Changing a minibinder against a bacterial DUF3168 protein

The target is a bacterial DUF3168 domain-containing protein, with the sequence: MTAPGDLQQALFLRLKSDASLSALLGGAGLLERATDNVAFPYVTSGQTSAFDWDTGAENNDDQLITLHVWSKAHGEAETRAIMDAIKARLAGAVLVIGPRGQTRLSLEFSEARYDEELLVHHGLLRFRALTQENA

The starting minibinder: SDKLLVIKFKSKKDGKEKILKIFSSGRDENGDPKFYDVIVKEDDKPTVIEEFKSKEEAKKYFEEVAEEDGVTPEEYKN

This is the structural model for those sequences.
């Protein structure tokens, strides 16, 4: 069984181990939740809910997780470089989460935009995670 | 993504500048939004974003946060 928090933790551990992404973020920019005192650029996750209506009695195994990239660099180049590194590390990846579970990630949606209210470039990446719990 | 609602205000609770924003993202096969997100930004703090699968839940959360900071519906309904 894969809880949403376990997926998020595994995903961030995989991102932390990537040298290209670490170089782009300057070492401290991967945040599972927003916290004080973070410097740009940084990546946070959106909330993942394993339980929504269609998935009622379903077991579980079909989740969405969203990552948000935040950058104040001029232009979209920094945001897109970070998004590309995330895609390269996660799209098509198979993660082992908990005993005997394997989760396959696929990219469902991504978009980069300048947010005129926040004065920041915002990249959004949404991944679908399908988990098979039997080995 | 589509911007649906944004307010920028000074919180009556703590005097801090805040931005509250709803937007939608993703489209299904019919062209309808798949997700609605609420952004809460406070001064120097990192942007907080919560995701919802319905516009109604996102608006409810937006309104709860606004009310906690002393903002009334008249202040954001134009």
């Amino acid at each position: 069984m894969t809880a949403p928090g376990d997926l998020q933790q595994a995903l961030f551990l995989r991102l932390k181990s990537d040298a290209s992404l670490s170089a782009l973020l300057g070492g401290a920019g991967l945040l599972e939740r927003a916290t004080d005192n973070v410097a740009f650029p940084y990546v946070t996750s959106g909330q993942t809910s394993a339980f929504d209506w269609d998935t009622g009695a379903e077991n579980n195994d079909d989740q969405l997780i969203t990552l948000h990239v935040w950058s104040k660099a001029h232009g979209e180049a920094e945001t897109r470089a970070i998004m590309d590194a995330i895609k390269a590390r996660l799209a098509g990846a198979v993660l082992v989460i908990g005993p005997r579970g394997q989760t396959r990630l696929s990219l469902e949606f991504s978009e980069a935009r300048y947010d005129e209210e926040l004065l920041v470039h915002h990249g959004l990446l949404r991944f679908r995670a399908l988990t098979q719990e039997n080995a | 993504s589509d911007k649906l609602l944004v307010i920028k205000f000074k919180s009556k609770k703590d005097g801090k500048e805040k931005i509250l924003k709803i937007f939608s993202s993703g489209r299904d096969e019919n062209g309808d939004p798949k997700f609605y997100d609420v952004i809460v930004k406070e001064d120097d703090k990192p942007t907080v974003i919560e995701e919802f699968k319905s516009k109604e839940e996102a608006k409810k959360y937006f309104e709860e946060v606004a009310e906690e900071d002393g903002v009334t519906p008249e202040e954001y309904k134009n």

Every structure here is a prediction, and every effect on binding is judged from those modelled complexes rather than measured.

1. Problem: How does the starting binder respond to T47I/E50V, both in its fourth strand?

Solution: Predicted binding is stronger, and this becomes the running best. T47 contacted the target's Y42 and W70; I47 instead lies against target R33 and A34, hydrogen bonding backbone to backbone with A34. V50 reaches target S49, where E50 had no lasting partner. Both new side chains are nonpolar and strand-friendly, which may help the strand settle, though their contributions cannot be separated.

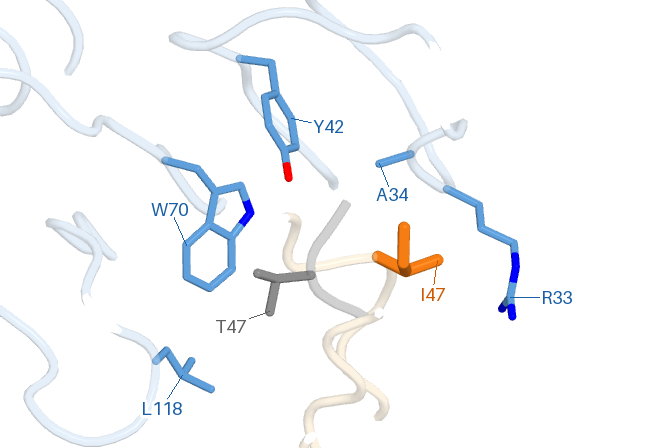
T47I near target R33, A34, Y42 and W70, with the old side chain gray, the new one orange and target residues blue. Each close-up shows one of several predicted models, with close polar atoms joined by dashes; the text follows the consensus of the predictions, so the two can differ.

2. Problem: What follows from K41Y/D44E, in the binder's third strand and the next loop?

Solution: The design is predicted to bind more weakly, so both changes are dropped. Y41 still touches target L118 but trades the lysine's hydrogen bond to that residue's backbone for one to target D115. E44 keeps the salt bridge to target K72. Contacts lost elsewhere, including binder K16 with target D36, may matter more.

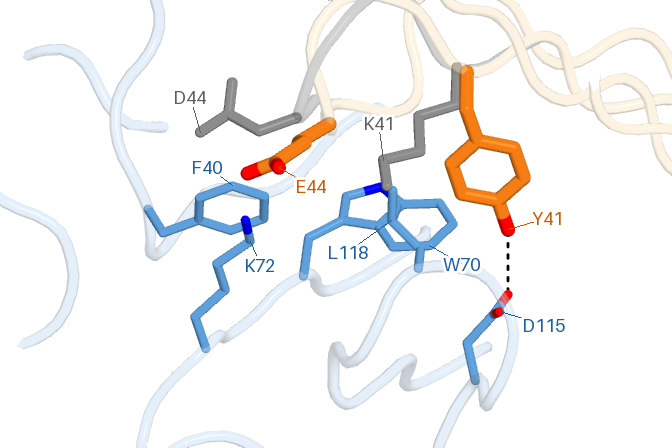
K41Y/D44E with target F40, W70, K72, D115 and L118.

3. Problem: Does K16Y/I47R, in the second and fourth strands, improve on the running best?

Solution: No, predicted affinity is lower. Y16 cannot form the lysine's salt bridge to target D36. R47 still touches target A34 but loses the backbone hydrogen bond and the packing against target R33, a plausibly awkward neighbor for another positive charge. The running best stays.

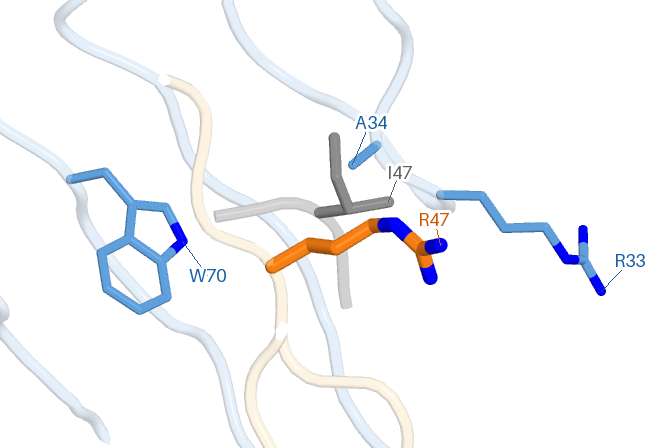
I47R with target R33, A34 and W70.

4. Problem: What happens with I7V/D44N, in the first strand and the loop before the fourth?

Solution: This pair is computed to be unfavorable and is set aside. Binder position 7 has no lasting target contact with either side chain. Neutral N44 gives up the salt bridge to target K72 and only grazes target N37 and V38, making the missing charge a likely cost.

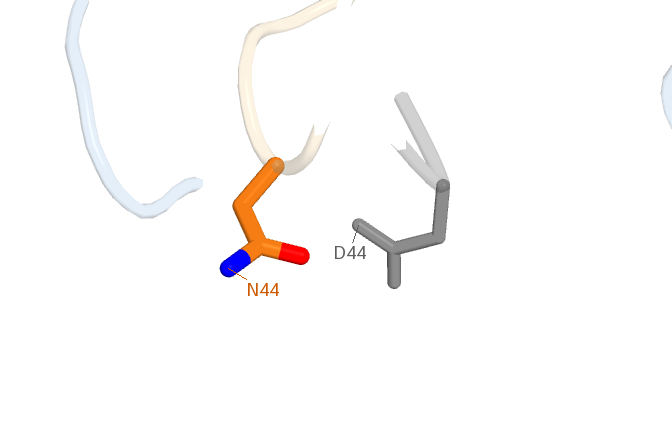
D44N, with the old binder laid onto the new pose and no target residue near enough to draw.

5. Problem: How does the fourth strand take V48I/F52V?

Solution: Predicted binding is much weaker, and neither change is kept. I48 retains the valine's contact with target R33 but not with target Q47. V52 hardly reaches target S49, where the phenylalanine rested. Removing a large ring may leave this end of the strand poorly supported, though the change at 48 could share the blame.

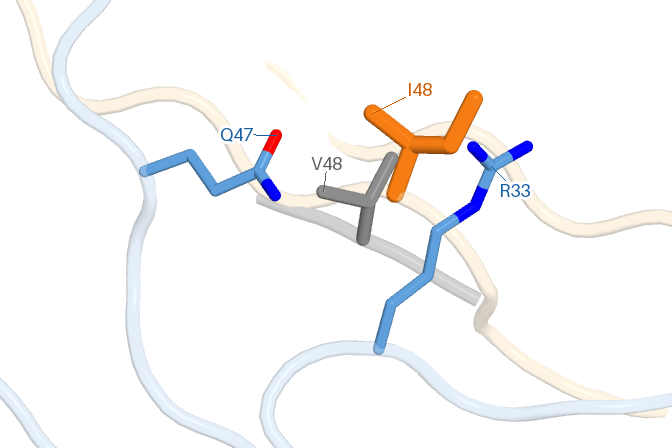
V48I with target R33 and Q47.

6. Problem: What comes of V6N/K53N, in the first strand and the loop after the fourth?

Solution: The variant is predicted to bind worse and is dropped. V6 leaned on target E117, which polar N6 merely brushes. Position 53 is only lightly in touch with target D52, before and after. The binder's K16 and K34 also lose salt bridges to target D36 and E108, suggesting a wider loosening.

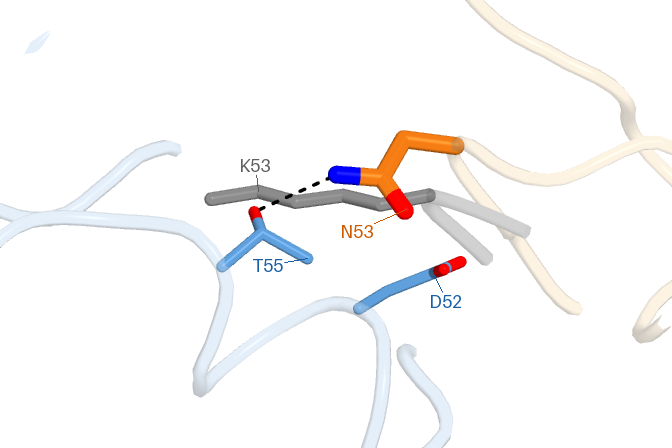
K53N with target D52 and T55.

7. Problem: Where do the charge reversals K16E/E42K, in the second and third strands, leave the design?

Solution: Predicted affinity falls, so the running best stands. K42 removes a negative charge near target D36 but finds no partner, while E16 loses the salt bridge to that same aspartate. As in trial 3, a loss accompanies removal of K16, which suggests its positive charge is useful.

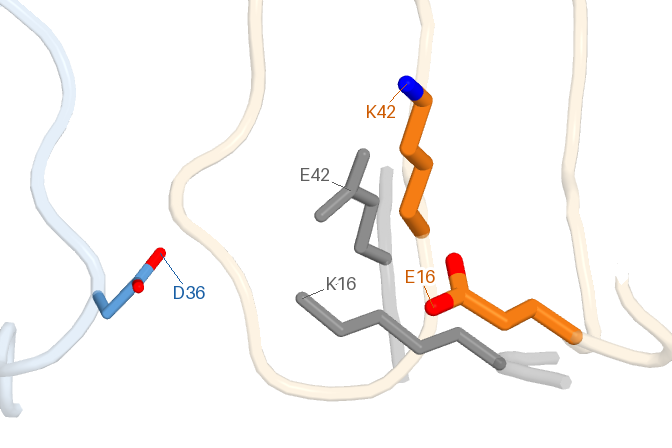
K16E/E42K with target D36.

8. Problem: What is the effect of F52I/E57K, in the fourth strand and the helix?

Solution: Binding is predicted to be weaker, and the pair is discarded. I52 touches target D52 in place of S49, and K57 gains a salt bridge to target D54. However, binder I47 loses its backbone hydrogen bond to target A34. With trial 5, this hints that branched aliphatic residues substitute poorly for F52.

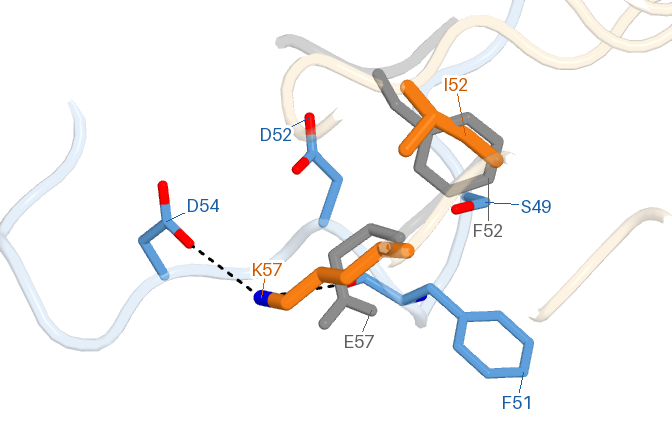
F52I/E57K with target S49, F51, D52 and D54.

9. Problem: How does S1L/S25E, at the N terminus and in the loop after the second strand, compare?

Solution: It is predicted to bind more weakly and is not kept. L1 exchanges a hydrogen bond to target E111 for packing against target R113. E25 turns a hydrogen bond to target R126 into a salt bridge, but binder F23 leaves target H122. The nearby acidic target residues E108 and E111 might offset the benefit of the new charge.

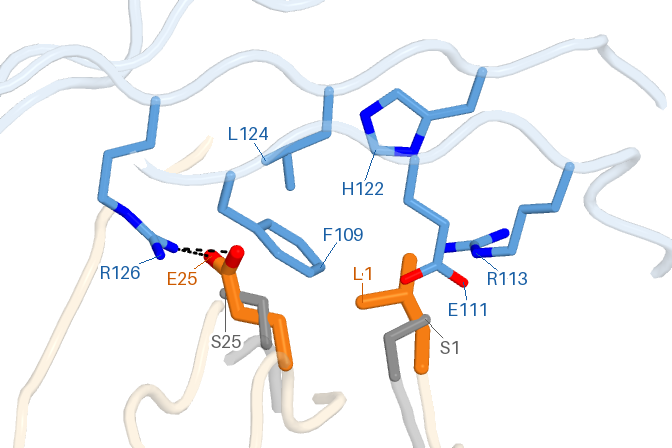
S1L/S25E with target F109, E111, R113, H122, L124 and R126.

10. Problem: What does E51Q/S54G, in the fourth strand and the following loop, do?

Solution: Predicted affinity is far lower, so the running best is unchanged. Q51 preserves the backbone pairing with target Q47 but loses the hydrogen bond to target T66 and the salt bridge to target R126. Position 54 has no lasting target contact either way. The lost carboxylate is the likelier cause, although glycine could also loosen the loop.

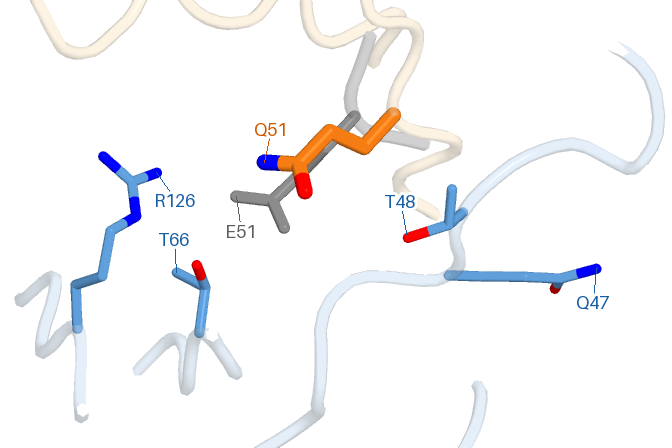
E51Q with target Q47, T48, T66 and R126.

11. Problem: How does the binder fare with F23V/K45Y, in its second and fourth strands?

Solution: These changes are computed to be unfavorable and are dropped. The short V23 no longer reaches target H122. Y45 lies against target A34 and D36, giving up the lysine's hydrogen bonds to the backbone of target D36 and V38. Neighboring binder P46 also leaves target F40, so lost ring packing or an ill-fitting tyrosine could be responsible.

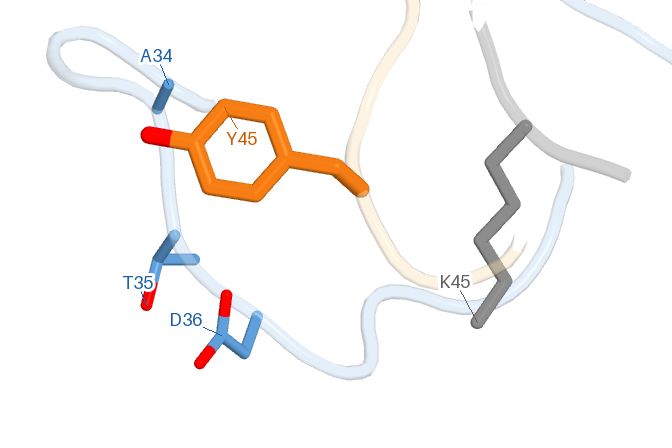
K45Y with target A34, T35 and D36, the old binder laid onto the new pose.

12. Problem: Is K3N/E57L, in the first strand and the helix, an improvement?

Solution: No, the design is predicted to bind worse, and the running best remains. N3 hydrogen bonds to target R113 but loses the lysine's packing and salt bridge with target E117. L57 adds packing against target F51 and D52, apparently too little to compensate for this and for losses elsewhere.

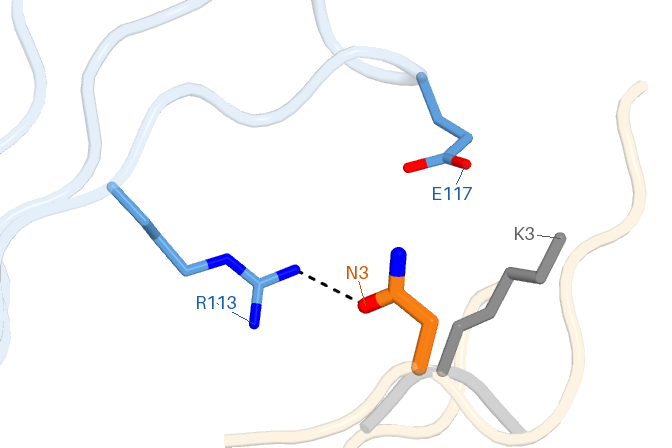
K3N with target R113 and E117.

13. Problem: What results from V6P/K21R, in the first and second strands?

Solution: The binder is predicted to bind much more weakly, and both changes are rejected. Its pose shifts, and P6 scarcely meets target E117. R21 keeps the salt bridge to target D115 but only packs against E117. Proline lacks a backbone NH and may distort the strand, though the arginine is not tested separately.

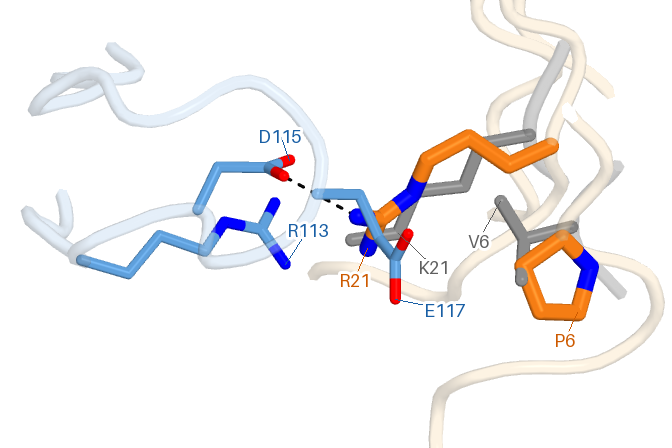
V6P/K21R with target R113, D115 and E117.

14. Problem: What about P46W/E57L, in the fourth strand and the helix?

Solution: Predicted binding is far weaker, and the pair is abandoned. P46 nestled against target F40 and W70, its backbone hydrogen bonded to target Y42. The variant has no reliable placement on the target, so new contacts cannot be read. Since L57 allowed a pose in trial 12, the bulky tryptophan is the likelier culprit.

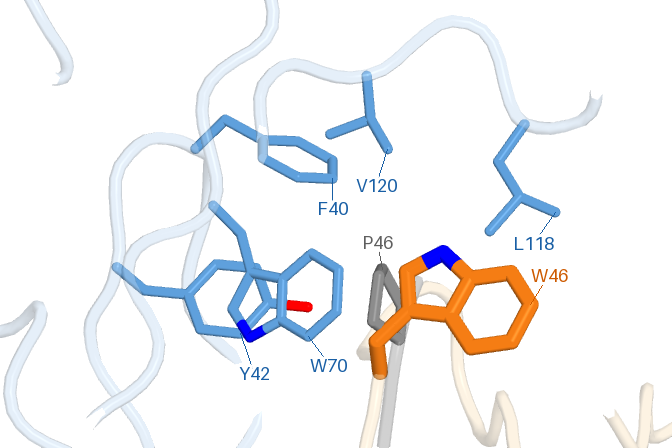
P46W with target F40, Y42, W70, L118 and V120.

15. Problem: How does G26Q/F35Y, in the loop between the second and third strands, turn out?

Solution: The design is predicted to bind more tightly and becomes the running best. Where glycine made only glancing contact, Q26 hydrogen bonds to target E108 and R126 and rests on target F109. Y35 keeps the ring's packing on target L64 and R126, adds target W53, and hydrogen bonds to target R128. Side chains that both pack and hydrogen bond seem to suit this mixed surface, though neither change is tested alone.

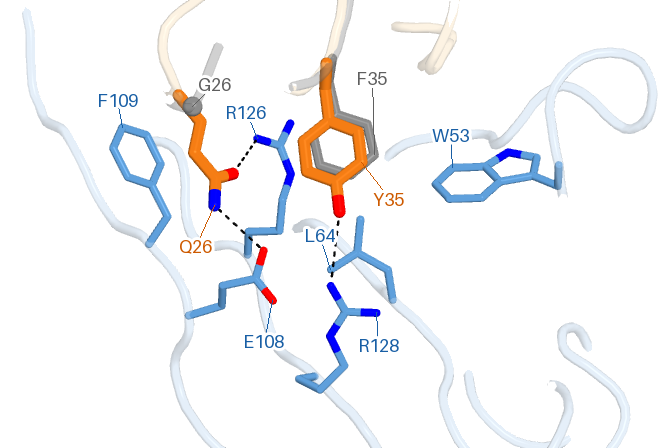
G26Q/F35Y with target W53, L64, E108, F109, R126 and R128.

16. Problem: What does K41A/K53R, in the third strand and the loop before the helix, do to this running best?

Solution: Predicted affinity is about the same, and neither change is adopted. A41 gives up the hydrogen bond and most packing with target L118. R53 leaves target W53 for target D52 and A57 and forms a salt bridge to target E58, but approaches the positive target R128. Gains and losses may cancel, or both positions may be tolerant.

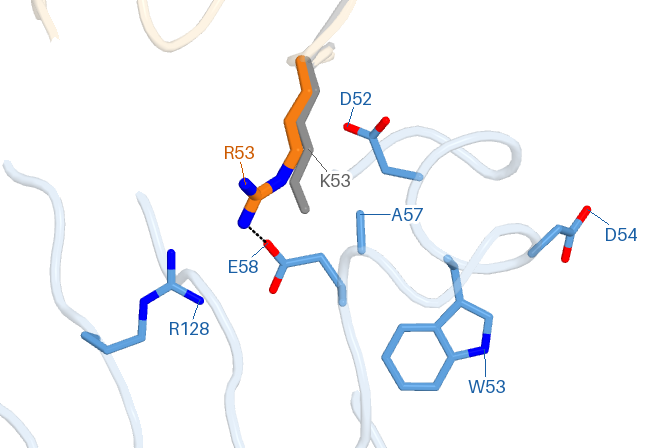
K53R with target D52, W53, D54, A57, E58 and R128.

17. Problem: What happens with Y35I/I39H, in the third strand and the loop before it?

Solution: The pair is computed to be strongly unfavorable and is dropped. I35 still touches target R126 but loses target W53, L64 and the hydrogen bond to R128. H39 rests on target L118 as isoleucine did. The contacts point to the missing aromatic ring, although histidine could disturb the binder's fold.

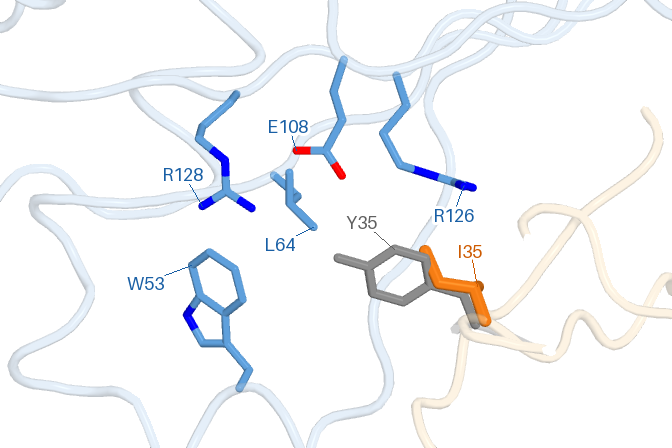
Y35I with target W53, L64, E108, R126 and R128.

18. Problem: How does E42Q/K45S, in the third and fourth strands, compare?

Solution: Predicted binding is essentially unchanged, and the running best is retained. Q42 removes the negative charge near target D36. S45 loses the hydrogen bonds to the backbone of target D36 and V38, along with packing on V38 and F40. Either relief of repulsion balances these losses, or K45 matters less than its contacts suggest.

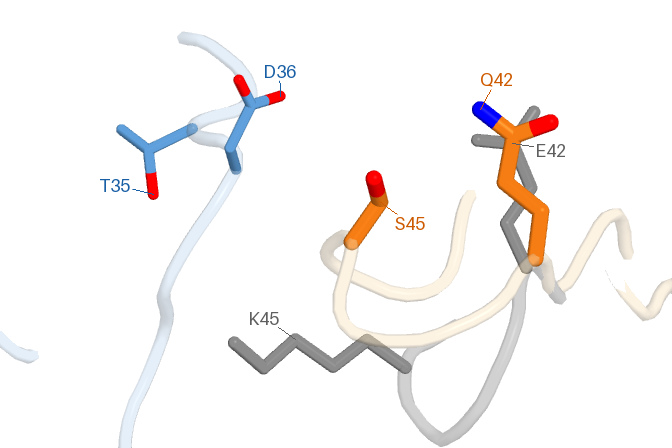
E42Q/K45S with target T35 and D36, the old binder laid onto the new pose.

19. Problem: What is the outcome of K41R/I49F, in the third and fourth strands?

Solution: The variant is predicted to bind worse and is not kept. R41 preserves the lysine's contacts with target L118. F49, like isoleucine, packs against target H68 and W70 and pairs its backbone with target Q47. The contacts do not explain the decline.

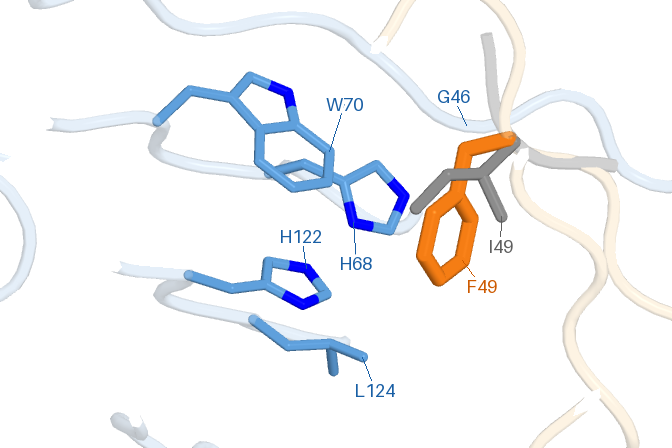
I49F with target G46, H68, W70, H122 and L124.

The overall best is the design from trial 15, which carries T47I/E50V/G26Q/F35Y and is predicted to bind far better than the start: SDKLLVIKFKSKKDGKEKILKIFSSQRDENGDPKYYDVIVKEDDKPIVIVEFKSKEEAKKYFEEVAEEDGVTPEEYKN

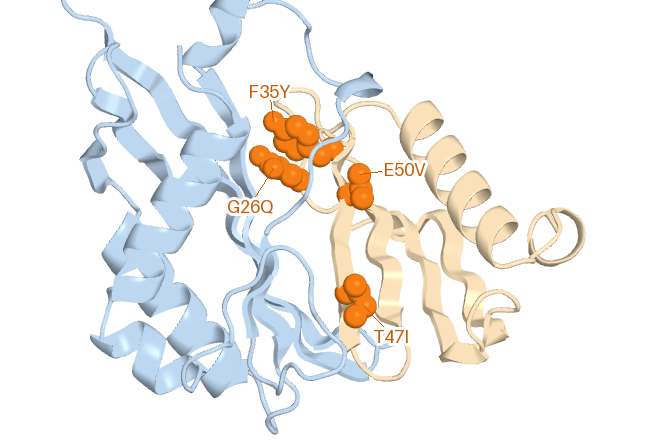
The whole final complex, with the target pale blue, the binder pale orange and side chains that differ from the start as orange spheres.

Because the changes come in pairs, preferences at single positions remain inferences. The predictions favor a binder whose fourth strand pairs its backbone with target A34, Q47 and S49. Along that strand they favor compact P46 against target F40 and W70, nonpolar I47, I49 and V50, an acid at 51 for target T66 and R126, and an aromatic ring at 52.

Around target W53, L64, E108, F109, R126 and R128, the predictions favor an aromatic residue at binder position 35 and a hydrogen-bonding side chain at 26, with Y35 and Q26 the best pair tried. Elsewhere they favor complementary charges: binder K3 and K21 by target E117 and D115, K16 by target D36, and D44 by target K72. Binder V6 and F23 supply supporting packing, while positions 41, 42, 45 and 53 accept some substitutions.

The predictions argue against bulk at binder position 46, proline at 6, neutralizing E51, and replacing the rings at 23, 35 or 52 with branched aliphatic side chains. They also caution against counting on a new salt bridge when established contacts are lost along the way.